User: The site I am looking at features a lysine set between two methionines, on the biotin carboxyl carrier protein subunit of a bacterial acetyl-CoA carboxylase.

The target sequence is MPEEIKAHITGVVFEIAATPGARVAAGDPVIVLESMKMEIPVEAPRDGAVKEILVREGQTVQEGDVVALLE

The starting antibody Fv is VH: QVQLVQSGAEVKKPGSSVKVSCKASGGSLSRSTIIWVRQAPGQGLEWMGRIIPLLDMTNYAQKFQGRVTITADKSTTTAYMELSSLRSEDTAVYYCARLVFKGGASTIEDWGQGTLVTVSS VL: DIQMTQSPSTLSASVGDRVTITCRASQSVRDRLAWYQQKPGKAPKLLIYKASILESGVPSRFSGSGSGTEFTLTISSLQPDDFATYYCQQQRRLPFTFGQGTKLEIK

Predicted complex (target, then binder):
């Protein structure tokens, strides 16, 4: 069952840290945002595999936007 | 323009803990990323961990996981690094520093003056 | 962890020399590489970030190049103030590791 990974703060996607198909552990960065001159990782909520990345580098996201799907 | 002022030098016995403070002035701690770096005498720089106080997010180097705790008190604009189960190998100057994201990178721009922690029996 | 290896560990040079220090990463760090200068008893000072961008106030004789796993710091005409220890640091993946340092000494 895919789980939605959401941006927890408004910002600009600075890096996609995990690719589709990659295995991640809870707490691993999936997307890294730039906000307020800080790097802020959007972390995997649990162990799993990245199903899909829904954003690209340079994209502005709002708090609550879905940025990735975790299997 | 942000100045980081650290607590003074400490002498500690093996097995004890040390808590080093890092007070930010001229800026808000809640919009800063604070890291801790140490340097043993005659040795290079070693990254220990990071806090993003706004989100209370911490990350530690694996070497220090379980022994280091990094915290921040936004009301006093102070970050803390506590290292437990001290050994003689932990003798070092401990720096706090502020990361700034600019030009597509996080770099260390503001350093505290350093705190010498000496661990001896 | 990403291991950062600098070479040489010590470099002897004369004022006016062109010097080059290298930094190698155990895996790609893209351009997320900074260079620092440290003098005895002082905190490090940022020279270059994002592999090649000169920090404000740093003399133009300093330059950086490279990407991926191989990086260089070049001082085009060495000045007396440049005798110090130099560190690279990667900032792509936590922990943001440093190279072991290169001590630049007067010949």
């Amino acid at each position: 069952m895919p789980e939605e990974i959401k941006a927890h703060i408004t910002g600009v996607v600075f890096e996609i840290a995990a690719t589709p198909g990659a295995r991640v552990a809870a707490g691993d960065p999936v997307i890294v945002l730039e906000s307020m001159k800080m790097e802020i990782p959007v972390e995997a909520p649990r162990d799993g595999a990245v199903k899909e990345i829904l954003v690209r580098e340079g994209q502005t996201v709002q708090e609550g936007d879905v940025v990735a799907l975790l299997e | 323009q942000v100045q980081l002022v650290q607590s003074g030098a400490e002498v500690k016995k093996p097995g004890s803990s040390v808590k080093v403070s890092c007070k930010a002035s001229g800026g808000s701690l809640s919009r800063s990323t604070i890291i801790w770096v140490r340097q043993a005498p005659g040795q290079g720089l070693e990254w220990m961990g990071r806090i993003i106080p706004l989100l209370d997010m911490t990350n530690y180097a694996q070497k220090f996981q379980g022994r280091v705790t990094i915290t921040a008190d936004k009301s006093t604009t102070t970050a803390y690094m506590e290292l437990s189960s001290l050994r003689s190998e932990d003798t070092a100057v401990y720096y706090c520093a502020r990361l700034v994201f600019k030009g597509g990178a996080s770099t260390i721009e503001d350093w505290g003056q350093g705190t010498l922690v000496t661990v001896s029996s | 962890d990403i291991q950062m290896t600098q070479s040489p560990s010590t470099l002897s040079a004369s004022v006016g020399d062109r010097v080059t220090i290298t930094c190698r990463a155990s895996q790609s760090v893209r351009d997320r590489l900074a260079w620092y200068q440290q003098k005895p008893g002082k905190a490090p000072k940022l020279l270059i970030y994002k592999a090649s961008i000169l920090e404000s106030g740093v003399p133009s004789r300093f330059s950086g190049s490279g990407s991926g796993t191989e990086f260089t710091l070049t001082i085009s005409s060495l000045q007396p103030d440049d005798f110090a220890t130099y560190y690279c640091q990667q900032q792509r993946r936590l922990p943001f590791t440093f190279g072991q340092g290169t001590k630049l000494e007067i010949k």

How do they meet?

Advisor: Structures and binding effects here are computed, not measured, and may be mistaken. With each chain numbered sequentially, the heavy chain covers that lysine, target Lys37, and the strand after it, while light-chain arginines pair with target Glu15 and Glu57. Each mutant is compared with the template, the best design so far.

User: What happens with histidine in place of heavy Thr33, lysine in place of heavy Arg50 and valine in place of heavy Leu54?

Advisor: Thr33 grazes target Met38, Arg50 brushes Glu39 and Pro41, and Leu54 lies lightly against Ile9, Met36 and Met38. Predicted affinity is far lower, and no reliable pose emerges. Such faint contacts do not explain the loss or single out a replacement.

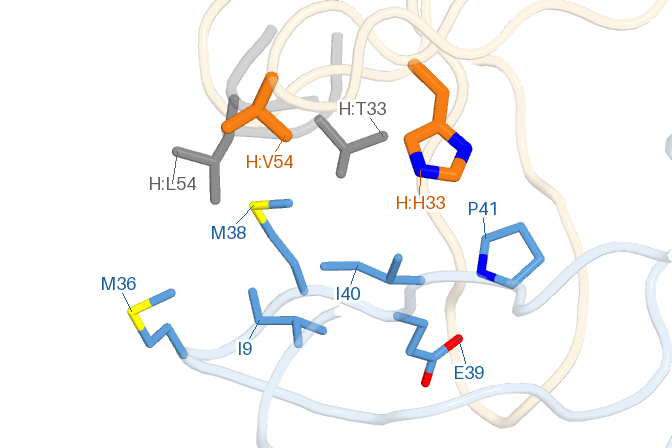
Heavy Val54 and His33 near Met36 and Met38, with old side chains gray, new ones orange and target residues blue. Here and below, any dashes link polar atoms that lie close in one sampled model; the text follows the consensus of the predictions, so the two can differ.

User: And aspartate in place of both light Arg30 and Arg93?

Advisor: These form salt bridges with target Glu57 and Glu15, respectively. The mutant comes out far behind in the prediction and cannot be placed with confidence. Acids facing acids probably turn attraction into repulsion.

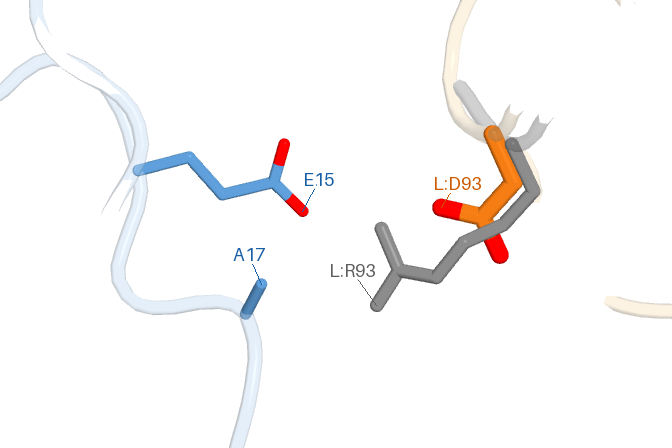
Aspartate in place of light Arg93, overlaid on the template's pose near Glu15 and Ala17.

User: What about leucine in place of heavy Ile52, isoleucine in place of heavy Phe101 and lysine in place of light Arg92?

Advisor: Ile52 skims target Met38, Glu39 and Pro41. Phe101, in CDR-H3, nestles among Phe14, Glu34, Lys37, Met38 and Glu39, with a backbone-to-backbone hydrogen bond to Lys37. Arg92 pairs with Glu15.

The set is expected to enhance affinity and becomes the template. Ile101 and Lys92 keep their predecessors' contacts, while Leu52 settles against Met38 and Ile40, and heavy Leu55 leaves Ile40. Better hydrophobic fit may help, though no replacement is isolated.

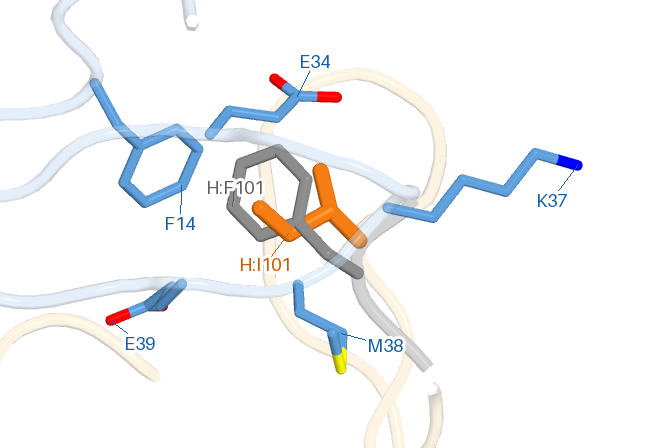
Isoleucine in place of heavy Phe101, among Phe14, Lys37 and Met38.

User: How about phenylalanine in place of heavy Leu52 and lysine in place of heavy Val100?

Advisor: Leu52 rests on target Met38 and Ile40, and Val100 on Lys37. The pair is predicted to be severely damaging, with no dependable pose. The ring may be too bulky, or the new lysine may repel Lys37.

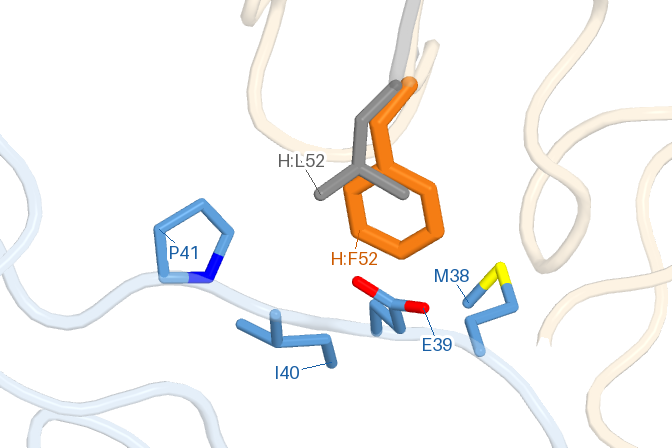
Phenylalanine in place of heavy Leu52, overlaid on the template's pose near Met38 and Ile40.

User: What does lysine in place of light Arg32 do?

Advisor: This CDR-L1 arginine lies against target Phe14, hydrogen-bonds to its backbone and pairs with Glu15. The replacement is predicted to be tolerated, with no real gain, so the template stands. Lysine keeps only the Phe14 packing, suggesting that the polar links are dispensable here.

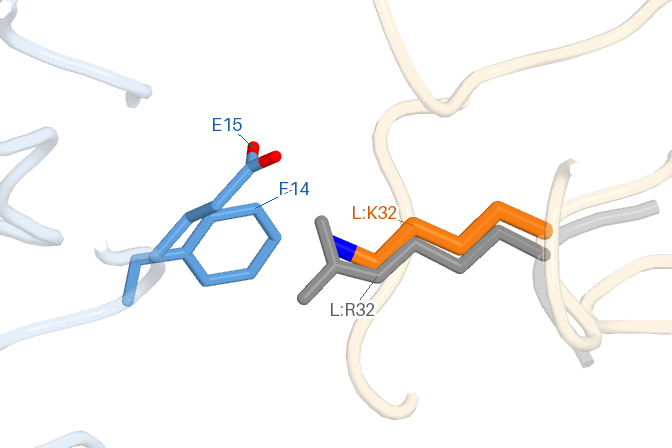
Lysine in place of light Arg32, beside Phe14 and Glu15.

User: And isoleucine in place of both heavy Leu52 and light Arg93?

Advisor: Leu52 contacts target Met38 and Ile40, while Arg93 only brushes Ala17 in this template. Predicted affinity is about the same, and neither is kept. Ile52 retains Ile40, which heavy Leu55 also regains, and Ile93 has no lasting contact. Neighboring aliphatic residues seem able to share the packing.

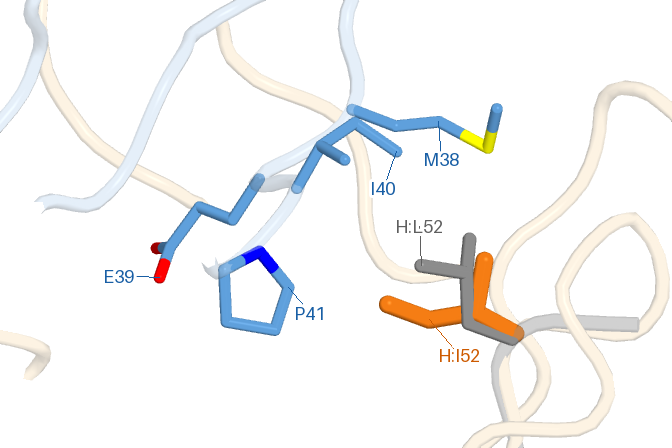
Isoleucine in place of heavy Leu52, near Met38 and Ile40.

User: What of alanine in place of heavy Ser30 and Ser32, with lysine in place of light Arg32?

Advisor: Both serines graze target Met38, and the arginine engages Phe14 and Glu15. This mutant comes out behind in the prediction. Ala30 drifts away, Ala32 still grazes Met38 and Lys32 hardly reaches Phe14, although heavy Arg50 gains Pro41 and heavy Leu54 gains Met36. Since the lysine alone is tolerated, the lost serines or the combination may be responsible.

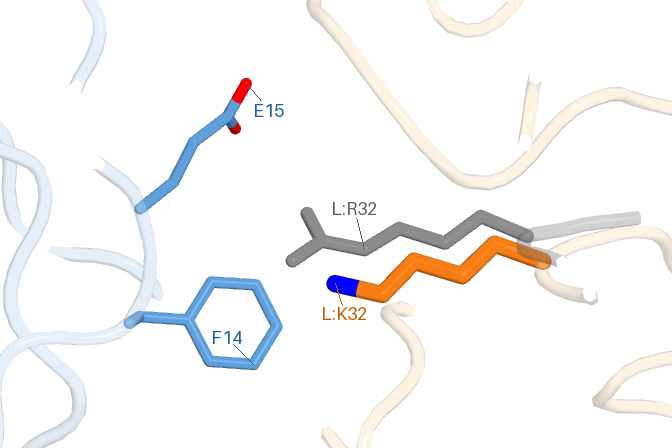
Lysine in place of light Arg32, near Phe14 and Glu15.

User: What follows from glycine in place of heavy Ile101 and Ser106?

Advisor: Ile101 sits between target Phe14 and the Lys37 turn, and Ser106 hydrogen-bonds to Glu39. The replacements are expected to reduce affinity sharply, and no trustworthy pose remains. Glycine removes both side chains and probably loosens CDR-H3 too.

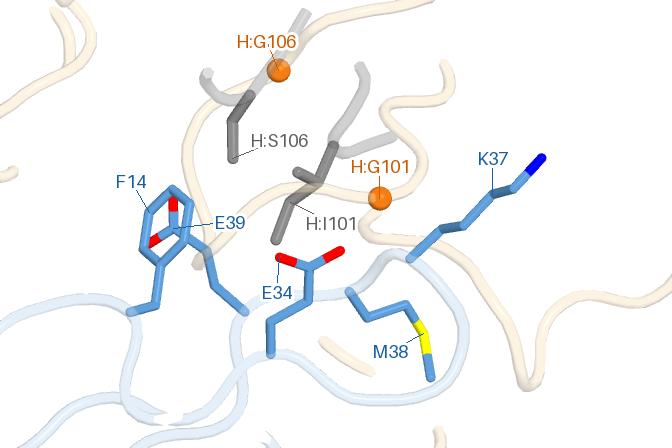
Glycines in place of heavy Ile101 and Ser106, overlaid on the template's pose near Phe14, Lys37 and Glu39.

User: And valine in place of heavy Leu55?

Advisor: This CDR-H2 leucine leans on target His8. The mutant comes out level in the prediction and is not adopted. Valine touches His8 and Ile40, but heavy Leu52 loses Ile40, so packing appears merely redistributed.

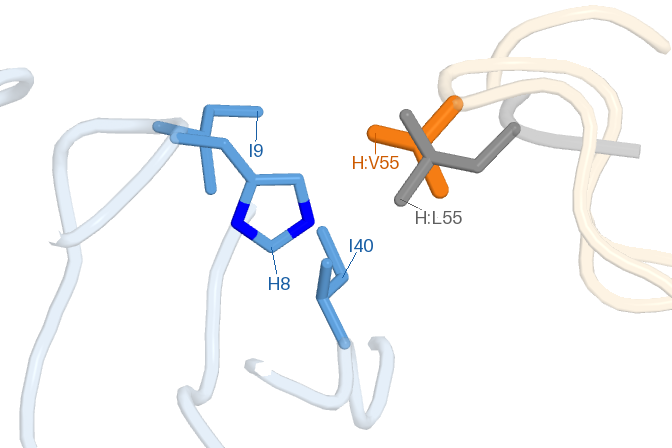
Valine in place of heavy Leu55, near His8 and Ile40.

User: What about arginine in place of light Lys92?

Advisor: Lys92, in CDR-L3, forms a salt bridge with target Glu15. Predicted affinity is higher, making this the template. The bridge persists, and arginine's broad guanidinium group may engage the carboxylate better. The earlier gain that includes Lys92 therefore probably comes from its heavy-chain replacements.

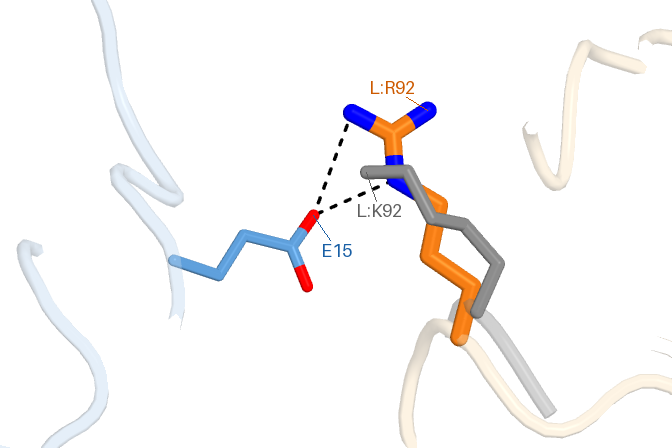
Arginine in place of light Lys92, beside Glu15.

User: How does methionine in place of light Leu94 fare, with threonine in place of light Pro95?

Advisor: Neither original residue holds a steady target contact. The pair is predicted to be advantageous and is carried forward. Met94 reaches target Val32, Glu39, Ile40 and Pro41, while Thr95 stays clear. Light Arg93 trades a Glu15 salt bridge for hydrogen bonds from its own backbone to Glu15 and to the backbone of Ala17. Methionine's reach plausibly helps, but removing proline may also reshape the loop.

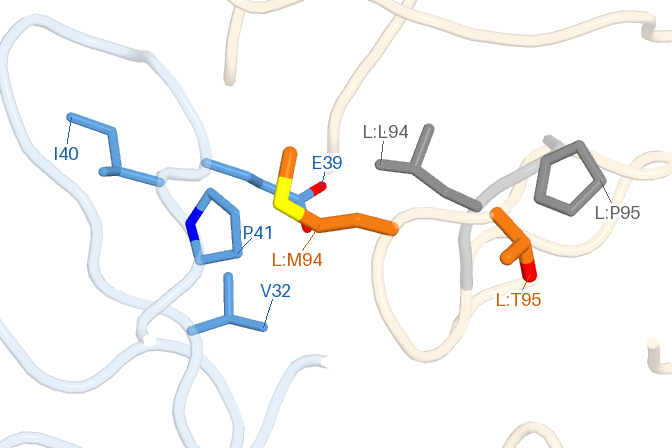
Light Met94 and Thr95 replacing leucine and proline, near Val32, Ile40 and Pro41.

User: And phenylalanine in place of heavy Leu52, with lysine in place of light Arg93?

Advisor: Leu52 meets target Met38 and Ile40, while Arg93 bonds to Glu15 and Ala17 and rests on the latter. The mutant falls far behind in the prediction. Phe52 adds Met36, but heavy Val100 loses Lys37, and Lys93 drops the Ala17 hydrogen bond. Both mutants with Phe52 fare badly, hinting at crowding, though neither isolates it.

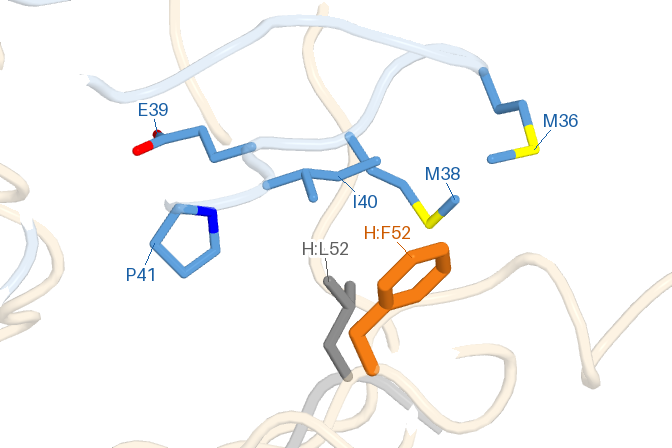
Phenylalanine in place of heavy Leu52, near Met36, Met38 and Ile40.

User: What about aspartate in place of heavy Leu52 and phenylalanine in place of heavy Ile101?

Advisor: Leu52 covers target Met38 and Ile40, and Ile101 holds the Lys37 turn and Phe14. Predicted affinity is much lower. Phe101 makes the same contacts, but Asp52 only skims Met38 and Glu39, while heavy Arg50 gains a hydrogen bond to Glu39's backbone and heavy Leu55 takes up Ile40. A charge on a hydrophobic patch beside a glutamate is the likelier cause, though phenylalanine may contribute.

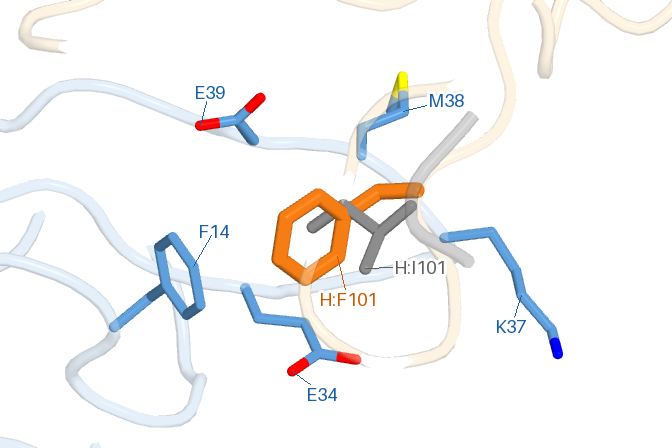
Phenylalanine in place of heavy Ile101, among Phe14, Lys37 and Met38.

User: And lysine in place of both heavy Arg31 and light Arg30?

Advisor: Arg31 brushes target Met36 and Met38, and Arg30 pairs with Glu57. Predicted affinity is essentially unchanged, so the template stays. Lys31 lies against Met36 and Lys30 keeps the salt bridge, suggesting that either long, basic side chain serves.

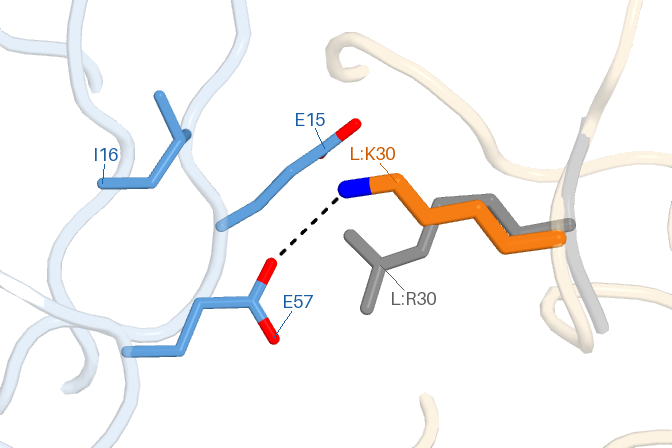
Lysine in place of light Arg30, near Glu15 and Glu57.

User: What happens with glutamate in place of heavy Arg31, and isoleucine in place of both heavy Gly104 and light Arg93?

Advisor: Arg31 grazes target Met36 and Met38, Gly104 grazes Phe14, and Arg93 engages Glu15 and Ala17. Together the replacements are expected to reduce affinity greatly. Glu31 and Ile104 remain peripheral, and Ile93 loses only the Ala17 hydrogen bond, so contacts explain little. Ile93 appears tolerated in an earlier template; less positive charge near an acidic target, or strain from losing glycine, could matter here.

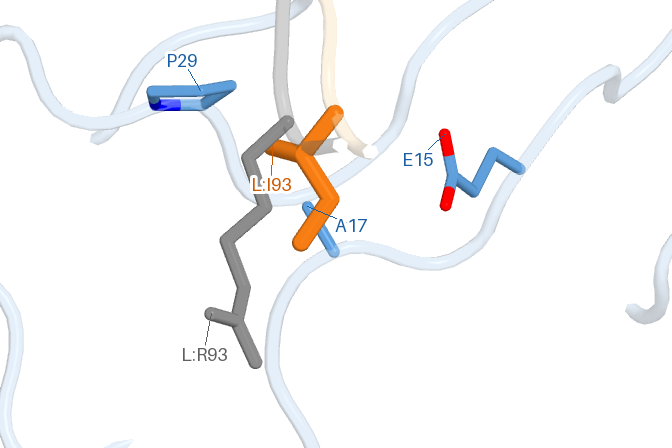
Isoleucine in place of light Arg93, near Glu15 and Ala17.

User: Which design is best overall?

Advisor: The one with heavy Leu52 and Ile101 and light Met94 and Thr95, with light Arg92 restored. It comes out far ahead of the start in the prediction, with a confidently modelled interface.

Its sequence is VH: QVQLVQSGAEVKKPGSSVKVSCKASGGSLSRSTIIWVRQAPGQGLEWMGRILPLLDMTNYAQKFQGRVTITADKSTTTAYMELSSLRSEDTAVYYCARLVIKGGASTIEDWGQGTLVTVSS VL: DIQMTQSPSTLSASVGDRVTITCRASQSVRDRLAWYQQKPGKAPKLLIYKASILESGVPSRFSGSGSGTEFTLTISSLQPDDFATYYCQQQRRMTFTFGQGTKLEIK

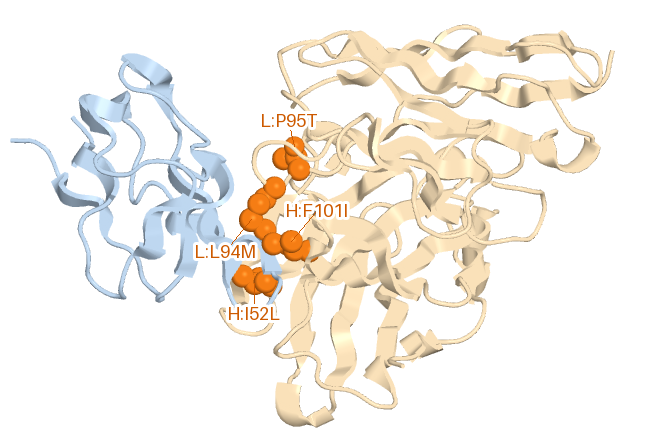
The final complex, target pale blue and binder pale orange, with side chains that differ from the start as orange spheres.

User: What does this target want from a binder?

Advisor: The predictions favor hydrophobic cover from Met36 to Pro41. That means isoleucine at heavy 101, with its backbone bonded to target Lys37, a medium aliphatic side chain at heavy 52, and methionine at light 94 alongside Thr95. Heavy Val100 against Lys37 and Ser106 bonded to Glu39 complete the grip.

The target's acidic edge favors positive partners: arginine at light 92 for Glu15, and arginine or lysine at light 30 for Glu57. On evidence from combined replacements, the predictions argue against acids at light 30 and 93, an aromatic or acidic residue at heavy 52, lysine at heavy 100, and stripping heavy 101 and 106 to glycine.